# Side-chain changes in a minibinder against a Rhodococcus protein

The target is the mycothiol-dependent maleylpyruvate isomerase metal-binding domain-containing protein from Rhodococcus.

Target sequence: MTDSVATRTQDVRRLINKLLDGVMRVPMGQWDEQAGRLAWTRWETAEHLADDLFVYAATLAAPSYPADLPFETTRRRVGAPDELVHSKRAAGPQGIAAVIGSASNLLIAIAEATPPHVTADHVYGRTGAEGFAAMTCVEVIVHGHDIFSGTEVEWAPDEALCSRTVARLFPDVAGTLTAGSYSELLWATGRIQLPGSPYRSEWRWHNQVLGA

Starting minibinder sequence: SAALYRVYNDDGELIVYAAGIFMGNLQVFILRFDEDKLSFSLIVDPDRIDDDDVKSMEFYADDDGDVYLIIRFKDGGKSIYEVKTEENEIERVL

In silico complex, binder last:
């Protein structure tokens, strides 16, 4: 059944808790280093994750608002993400963890209370609360990889969740690679290469409502 | 457990109330879609609530537009909070 691959808010909750434990263990001096292969620092990447969560929450909260929500955004520097959510540097890793945690709690609350038939905009197509939860799982898993690469934090998301997430959002990739599901997800989002599968240069997810 | 309430005020601006429990504390969010920007208030109640003890949460708006959050517990108890929208505060009222 299509419901067997559906993402639950409990999946998001567990994944965020794991991410935040890792965030608290990254030494302060490493936060200005490059996040994985991104052109962003770890700090900028963590802020981007919080921004994704908040924007998803706000978008789902106002599903009939015409066009993109009119957020005022800023950039920390040329090349950094242009976005709404920024955490005070002086508040350190505990501060960015609280910002991410609160944004995720807002998204979870809205998603749990939103009727299944309600949809809201996304650049790859409209989806409902379940679709936003699925996209959130990708964001957390993949940016966890970006943030924790080169640190002593071991980022090891649950393989069963990774499998469902790939099947849900990357049906074009699911089961086509001879790798674990976490590696499949990283490949699908351009983070790694695998034997016979060079870095994916352009990608999108497929977030349409399940069972439509 | 979570709760959500959407309302348009007299000026046609959307206000969204959301509530959930994060790490044992009640969090109440007020999102205001005002003209060409979003404003956001987070209220964290200092009293501990174990989400596993909660049966349900819901917002209720009375005829005057005053907003309340009702938490019902699995043991049959309940808590009611007044949401003071203009002050960005909540107050337990019984």

All structures and effects described here come from computational prediction of the interface, not from measurement.

## Variant 1: F29Y + L31M

With F29Y + L31M, predicted affinity decreases relative to the starting design, which remains the parent sequence. On the binder's third strand, F29 rests against target N105 and L106, while L31 only grazes L106. The changes add a hydroxyl and a more flexible chain, but the variant has no reliable modelled position to show which is responsible.

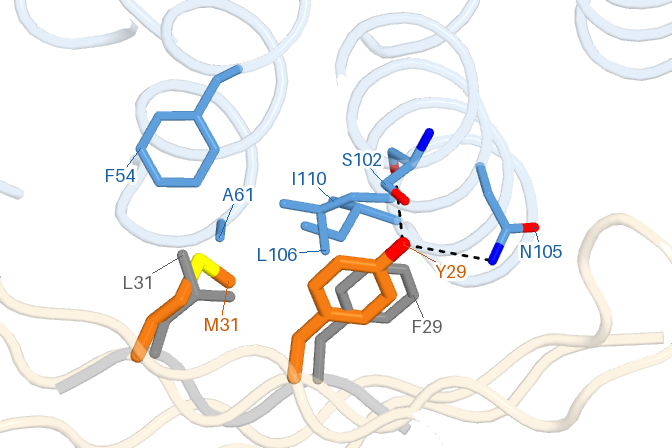
F29Y + L31M near target F54, N105 and L106, with old side chains in gray, new ones in orange and target residues in blue. In every panel, a dashed line is a polar contact in that particular model; the text follows the consensus of the predictions, so the two can differ.

## Variant 2: F29Y + D36W

F29Y + D36W comes out behind in the prediction. The tyrosine keeps the packing on target L106 and forms hydrogen bonds to target N105 and the S102 backbone. Binder loop position 36 stays peripheral as tryptophan, and the backbone of binder D34 gains a hydrogen bond to target Y65. These added contacts do not explain the loss.

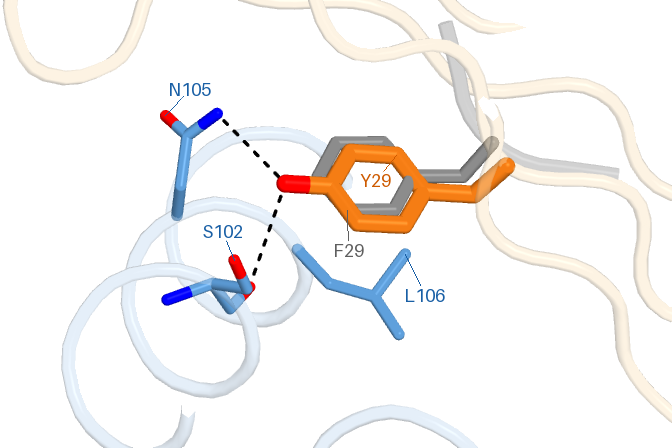
F29Y beside target S102, N105 and L106.

## Variant 3: L14V + F22Y

Predicted binding is much weaker with L14V + F22Y. On the second strand of the parent sequence, L14 contacts target A62 and F22 lies against target G101 and N105. The variant cannot be placed with confidence. Valine may be too short to reach A62, or the tyrosine hydroxyl may fit poorly against the helix.

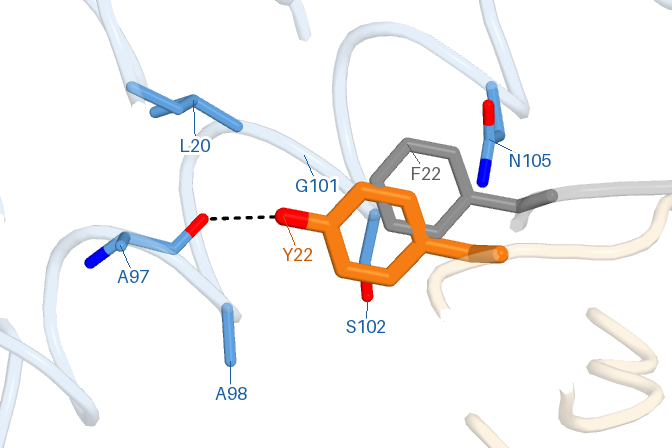
F22Y with target L20, G101, S102 and N105.

## Variant 4: R6L + A18V + A19V + L31M

R6L + A18V + A19V + L31M is computed to be highly unfavorable. Binder R6, on the first strand, donates hydrogen bonds to the backbone of target L60 and A61, which a leucine side chain cannot do. The other three positions lightly touch the target helix bearing L106 and A109. No dependable complex emerges, so lost hydrogen bonds and crowding both remain possible causes.

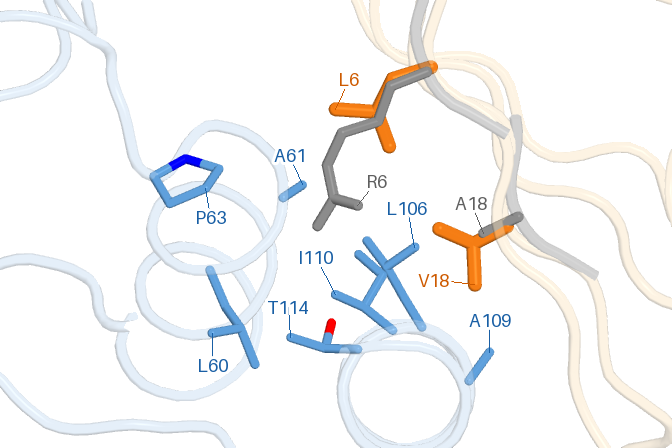
R6L + A18V laid onto the parent's pose, near target L60, A61, L106 and I110.

## Variant 5: F22A + F33R

F22A + F33R is predicted to weaken binding greatly. Binder F22 covers target G101 and N105, and F33, on the third strand, meets target A62 and L69. The variant loses both rings, and its placement is uncertain. Bringing a charge to the nonpolar patch around A62 is plausibly costly, although that change is not tested alone.

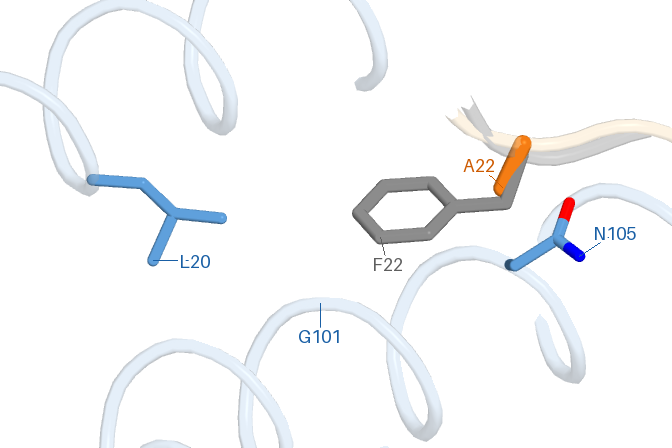
F22A superimposed on the parent's pose, with target L20, G101 and N105.

## Variant 6: Q27E + K84D

Predicted affinity increases substantially with Q27E + K84D, and this variant becomes the parent sequence. On the third strand, Q27 forms a hydrogen bond to target N105; glutamate keeps it and also bonds to and packs against target S102. Binder F29 gains contact with S102 too. A carboxylate can accept hydrogen bonds from both serine and asparagine, which probably suits this polar patch. Binder position 84, on the seventh strand, has no persistent target contact before or after, though its contribution cannot be excluded.

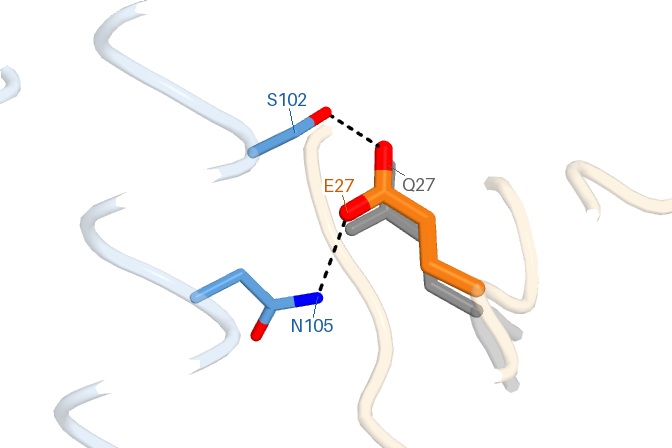
Q27E next to target S102 and N105.

## Variant 7: F29V + D34K

F29V + D34K falls far behind the new parent sequence in the prediction. Binder F29 spans target S102, N105 and L106, a surface that valine is probably too small to cover. Binder D34 bonds to target Y65 through its backbone, which lysine could also do, but the charge is reversed. Without a trustworthy modelled complex, the new contacts are unknown.

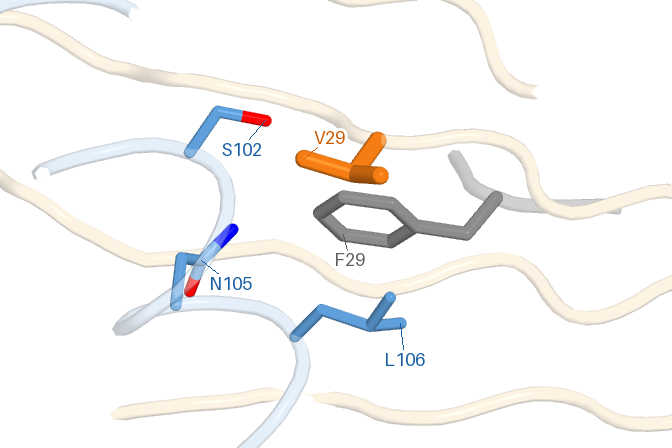
F29V facing target S102, N105 and L106.

## Variant 8: D34E + L42I

D34E + L42I is computed to be favorable, and both changes are carried forward. Binder position 34 keeps its negative charge and its backbone hydrogen bond to target Y65, while position 42, on the fourth strand, still only brushes target S102. The new contact lies elsewhere, between binder L31 and target L106. These conservative changes may let the sheet settle a little differently against the helix.

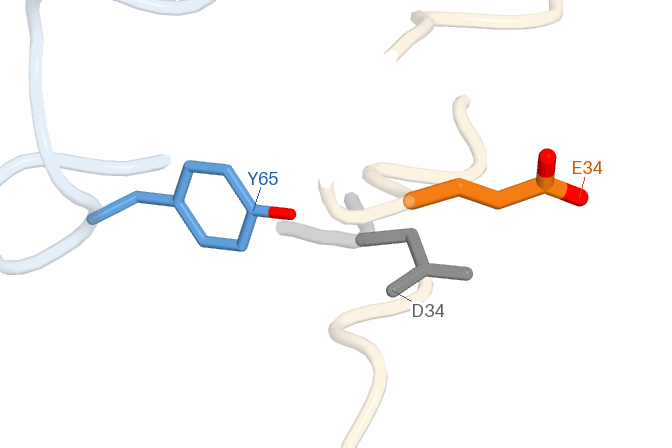
D34E alongside target Y65.

## Variant 9: G20L + E34N

With G20L + E34N, predicted affinity decreases sharply. Binder G20, on the second strand, makes a backbone hydrogen bond to target N105, which leucine trades for packing on N105 and L106. Binder E27 also loses its bond to N105, and neither E27 nor F29 still packs against target S102. Binder N34 retains the backbone bond to target Y65, suggesting that the trouble comes from leucine's bulk disturbing its neighbors.

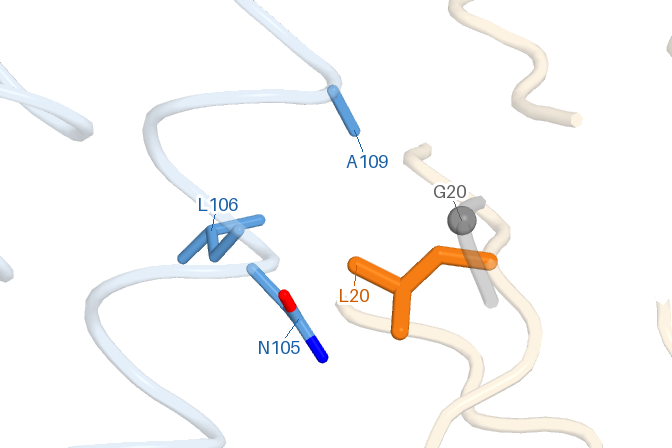
G20L with target N105, L106 and A109.

## Variant 10: L31E + F33I

L31E + F33I gives far weaker predicted binding. In the parent sequence, L31 sits against target A58 and L106, and F33 against target A58, A62 and Y65. The variant finds no convincing position. Burying a carboxylate among nonpolar groups is a likely penalty, and isoleucine may not fill the space left by the ring.

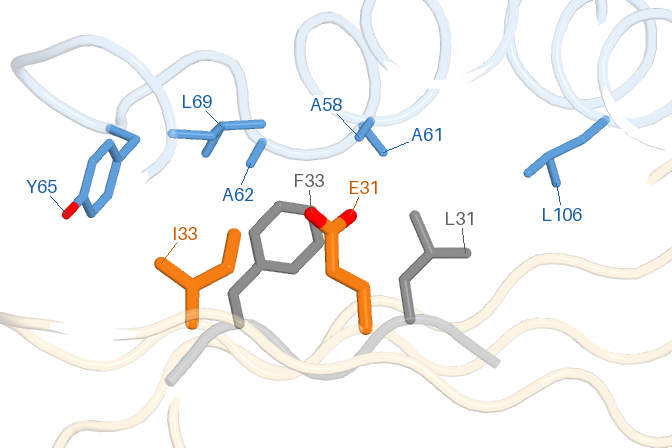
L31E + F33I among target A58, A62, Y65 and L106.

## Variant 11: E27A + E35H

E27A + E35H is predicted to weaken binding markedly. Alanine gives up the hydrogen bonds from binder E27 to target S102 and N105. The binder also loses the G20 backbone bond to N105, F29 packing on S102 and L31 packing on target A58. Loop position 35 is marginal with either residue, so the pattern suggests that E27 helps hold neighboring contacts in place.

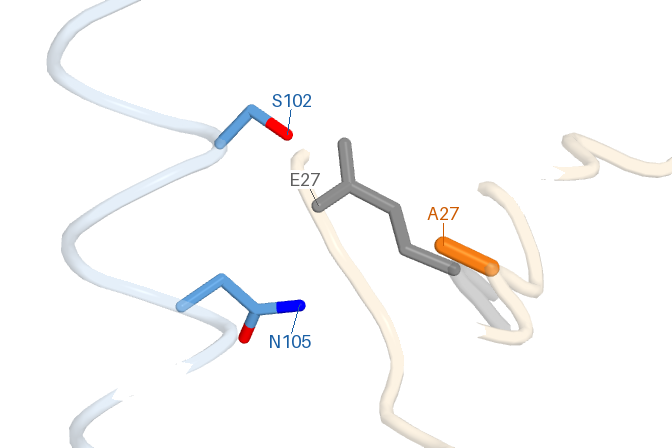
E27A opposite target S102 and N105.

## Variant 12: I21L + L38K

The prediction puts I21L + L38K well behind the parent sequence. Binder I21 scarcely reaches target N105, whereas L38, on the fourth strand, nestles against target F54 and F71. A charged lysine probably suits these rings less well than leucine does, although the variant's placement is too uncertain to confirm this.

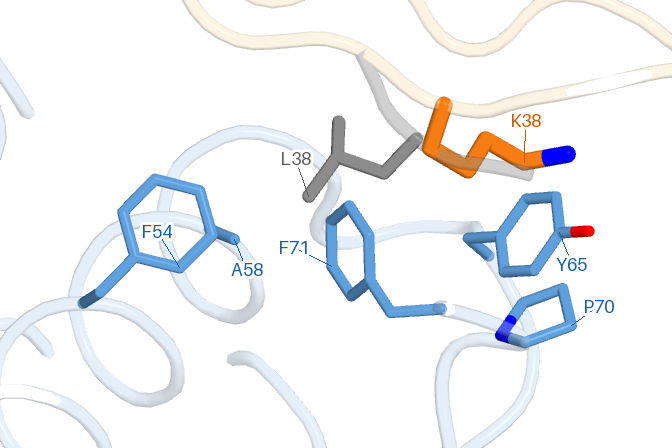
L38K near target F54, Y65 and F71.

## Variant 13: R6E + L38M

R6E + L38M is computed to be strongly unfavorable. Glutamate cannot replace arginine as a donor to the backbone of target L60 and A61, and it hardly contacts A61. Methionine keeps target F71 but leaves F54 for Y65 and P70. Elsewhere, binder F33 loses target A58 and binder F22 gains target L20. Either the missing hydrogen bonds or the shifted packing could account for the result.

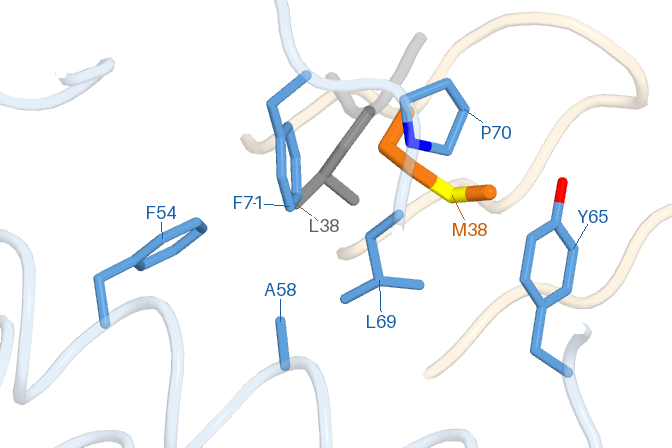
L38M with target F54, Y65, P70 and F71.

## Variant 14: E13N + F22D + F40L + A61V

Predicted binding is stronger with E13N + F22D + F40L + A61V, and all four changes enter the parent sequence. Aspartate at 22 gives up the ring's contact with target G101 but adds a hydrogen bond to target N105. On the fourth strand, L40 keeps target F54 and also reaches L106. Binder positions 13 and 61 make no lasting target contact in either form.

Binder F33 gains target F71, and E27 now packs against N105, while E27's contacts with target S102 and the G20 backbone bond to N105 disappear. The new polar pairing and wider nonpolar packing may outweigh these losses, but no single change can be credited.

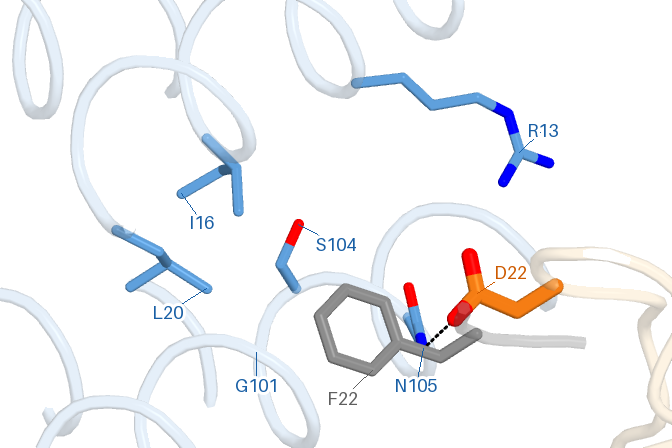
F22D near target R13, L20, G101 and N105.

## Variant 15: D22S + D36N

Predicted affinity decreases steeply with D22S + D36N. Serine loses the hydrogen bond and packing that binder D22 makes with target N105. Loop position 36 remains at the rim, shifting from target F71 and E72 toward P70. Binder L31 gains packing on target L106, evidently without compensating. Serine's shorter reach may be responsible, as may the removal of two negative charges.

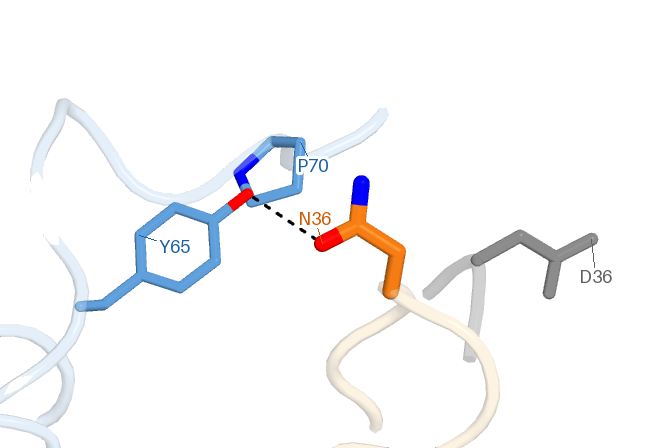
D36N near target Y65 and P70, with the parent binder laid onto the variant's pose.

## Variant 16: A3Y + R6F

A3Y + R6F comes out far behind in the prediction. On the first strand, A3 just skims target A113, and R6 bonds to the backbone of target A61. No reliable arrangement is found for the variant. Phenylalanine, like leucine and glutamate before it, lacks arginine's donor groups, though the bulk of the new tyrosine may also contribute.

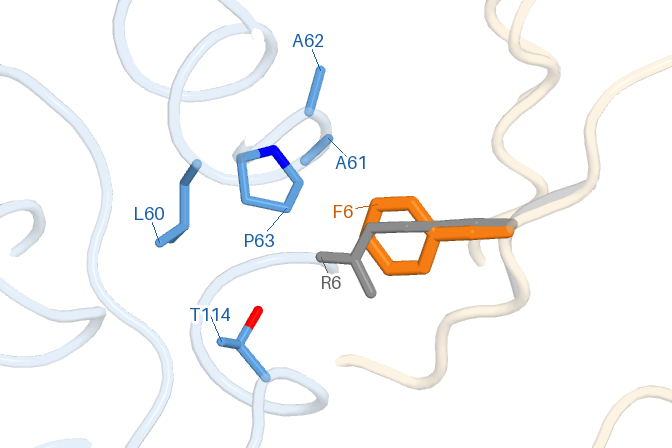
R6F overlaid on the parent's pose, beside target L60, A61, A62 and P63.

## Variant 17: D22P + F33R + E34N + K37E

D22P + F33R + E34N + K37E is predicted to weaken binding severely. In the parent sequence, D22 bonds to target N105, F33 fits among target A58, A62, Y65 and F71, and E34 and K37 only graze F71. The variant's binding position is unresolved. Proline removes the carboxylate and may distort the strand, while arginine again brings charge to a largely nonpolar site.

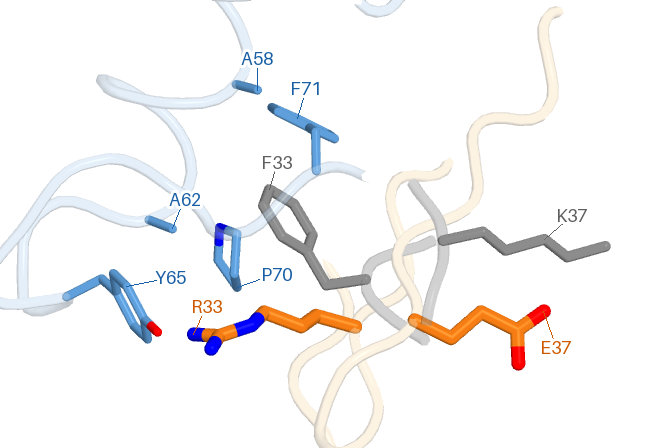
F33R + K37E with target A58, A62, Y65 and F71.

## Variant 18: E27Y + E34A

With E27Y + E34A, predicted binding is much weaker. Tyrosine reduces binder E27's hydrogen bond and packing with target N105 to a glancing contact, and alanine at 34 loses a faint contact with target F71. Binder D22 also loses its bond to N105, and L31 shifts from target A58 to L106. The large ring seems to disrupt the polar contacts around N105, though the effect of E34A is not separated.

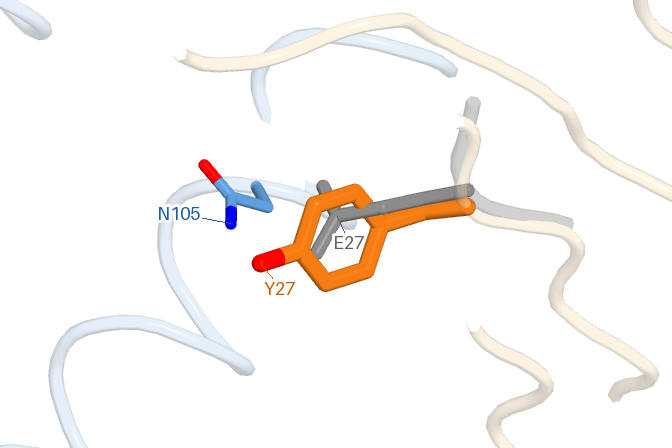
E27Y beside target N105.

## What the predictions favor

The best design is variant 14, which carries E13N + F22D + Q27E + D34E + F40L + L42I + A61V + K84D. Its predicted binding is far stronger than that of the starting design, and its interface is modelled with confidence.

Final sequence: SAALYRVYNDDGNLIVYAAGIDMGNLEVFILRFEEDKLSLSIIVDPDRIDDDDVKSMEFYVDDDGDVYLIIRFKDGGKSIYEVDTEENEIERVL

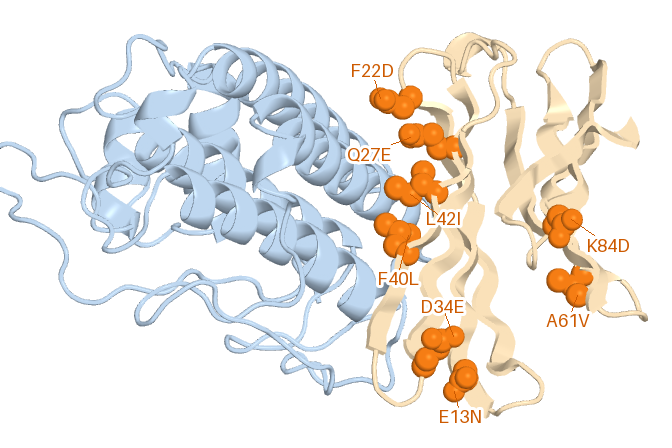
The whole final complex, with the target in pale blue, the binder in pale orange and side chains that differ from the start as orange spheres.

The predictions favor a sheet that presents a nonpolar face with polar contacts at its edges. Because every variant combines changes, preferences at single positions are inferences. Phenylalanine suits binder position 29, over target N105 and L106, and position 33, among target A58, A62, Y65 and F71. Leucines at binder positions 31, 38 and 40 gather around target F54. Binder A2 and L4 extend this face toward target A109, I110 and A113, while L14 and V16 cover target A62 and A61.

The polar sites favor complementary hydrogen-bonding groups: arginine at binder position 6 as a donor to the target A61 backbone, and carboxylates at 22 and 27 as acceptors for target N105. An acidic residue also persists at binder position 34, although its contacts do not explain why.

Variants fare poorly in the predictions when they put charge at binder positions 31, 33 or 38, shrink or hydroxylate F29, add bulk at G20, replace R6, or exchange E27 for alanine or tyrosine.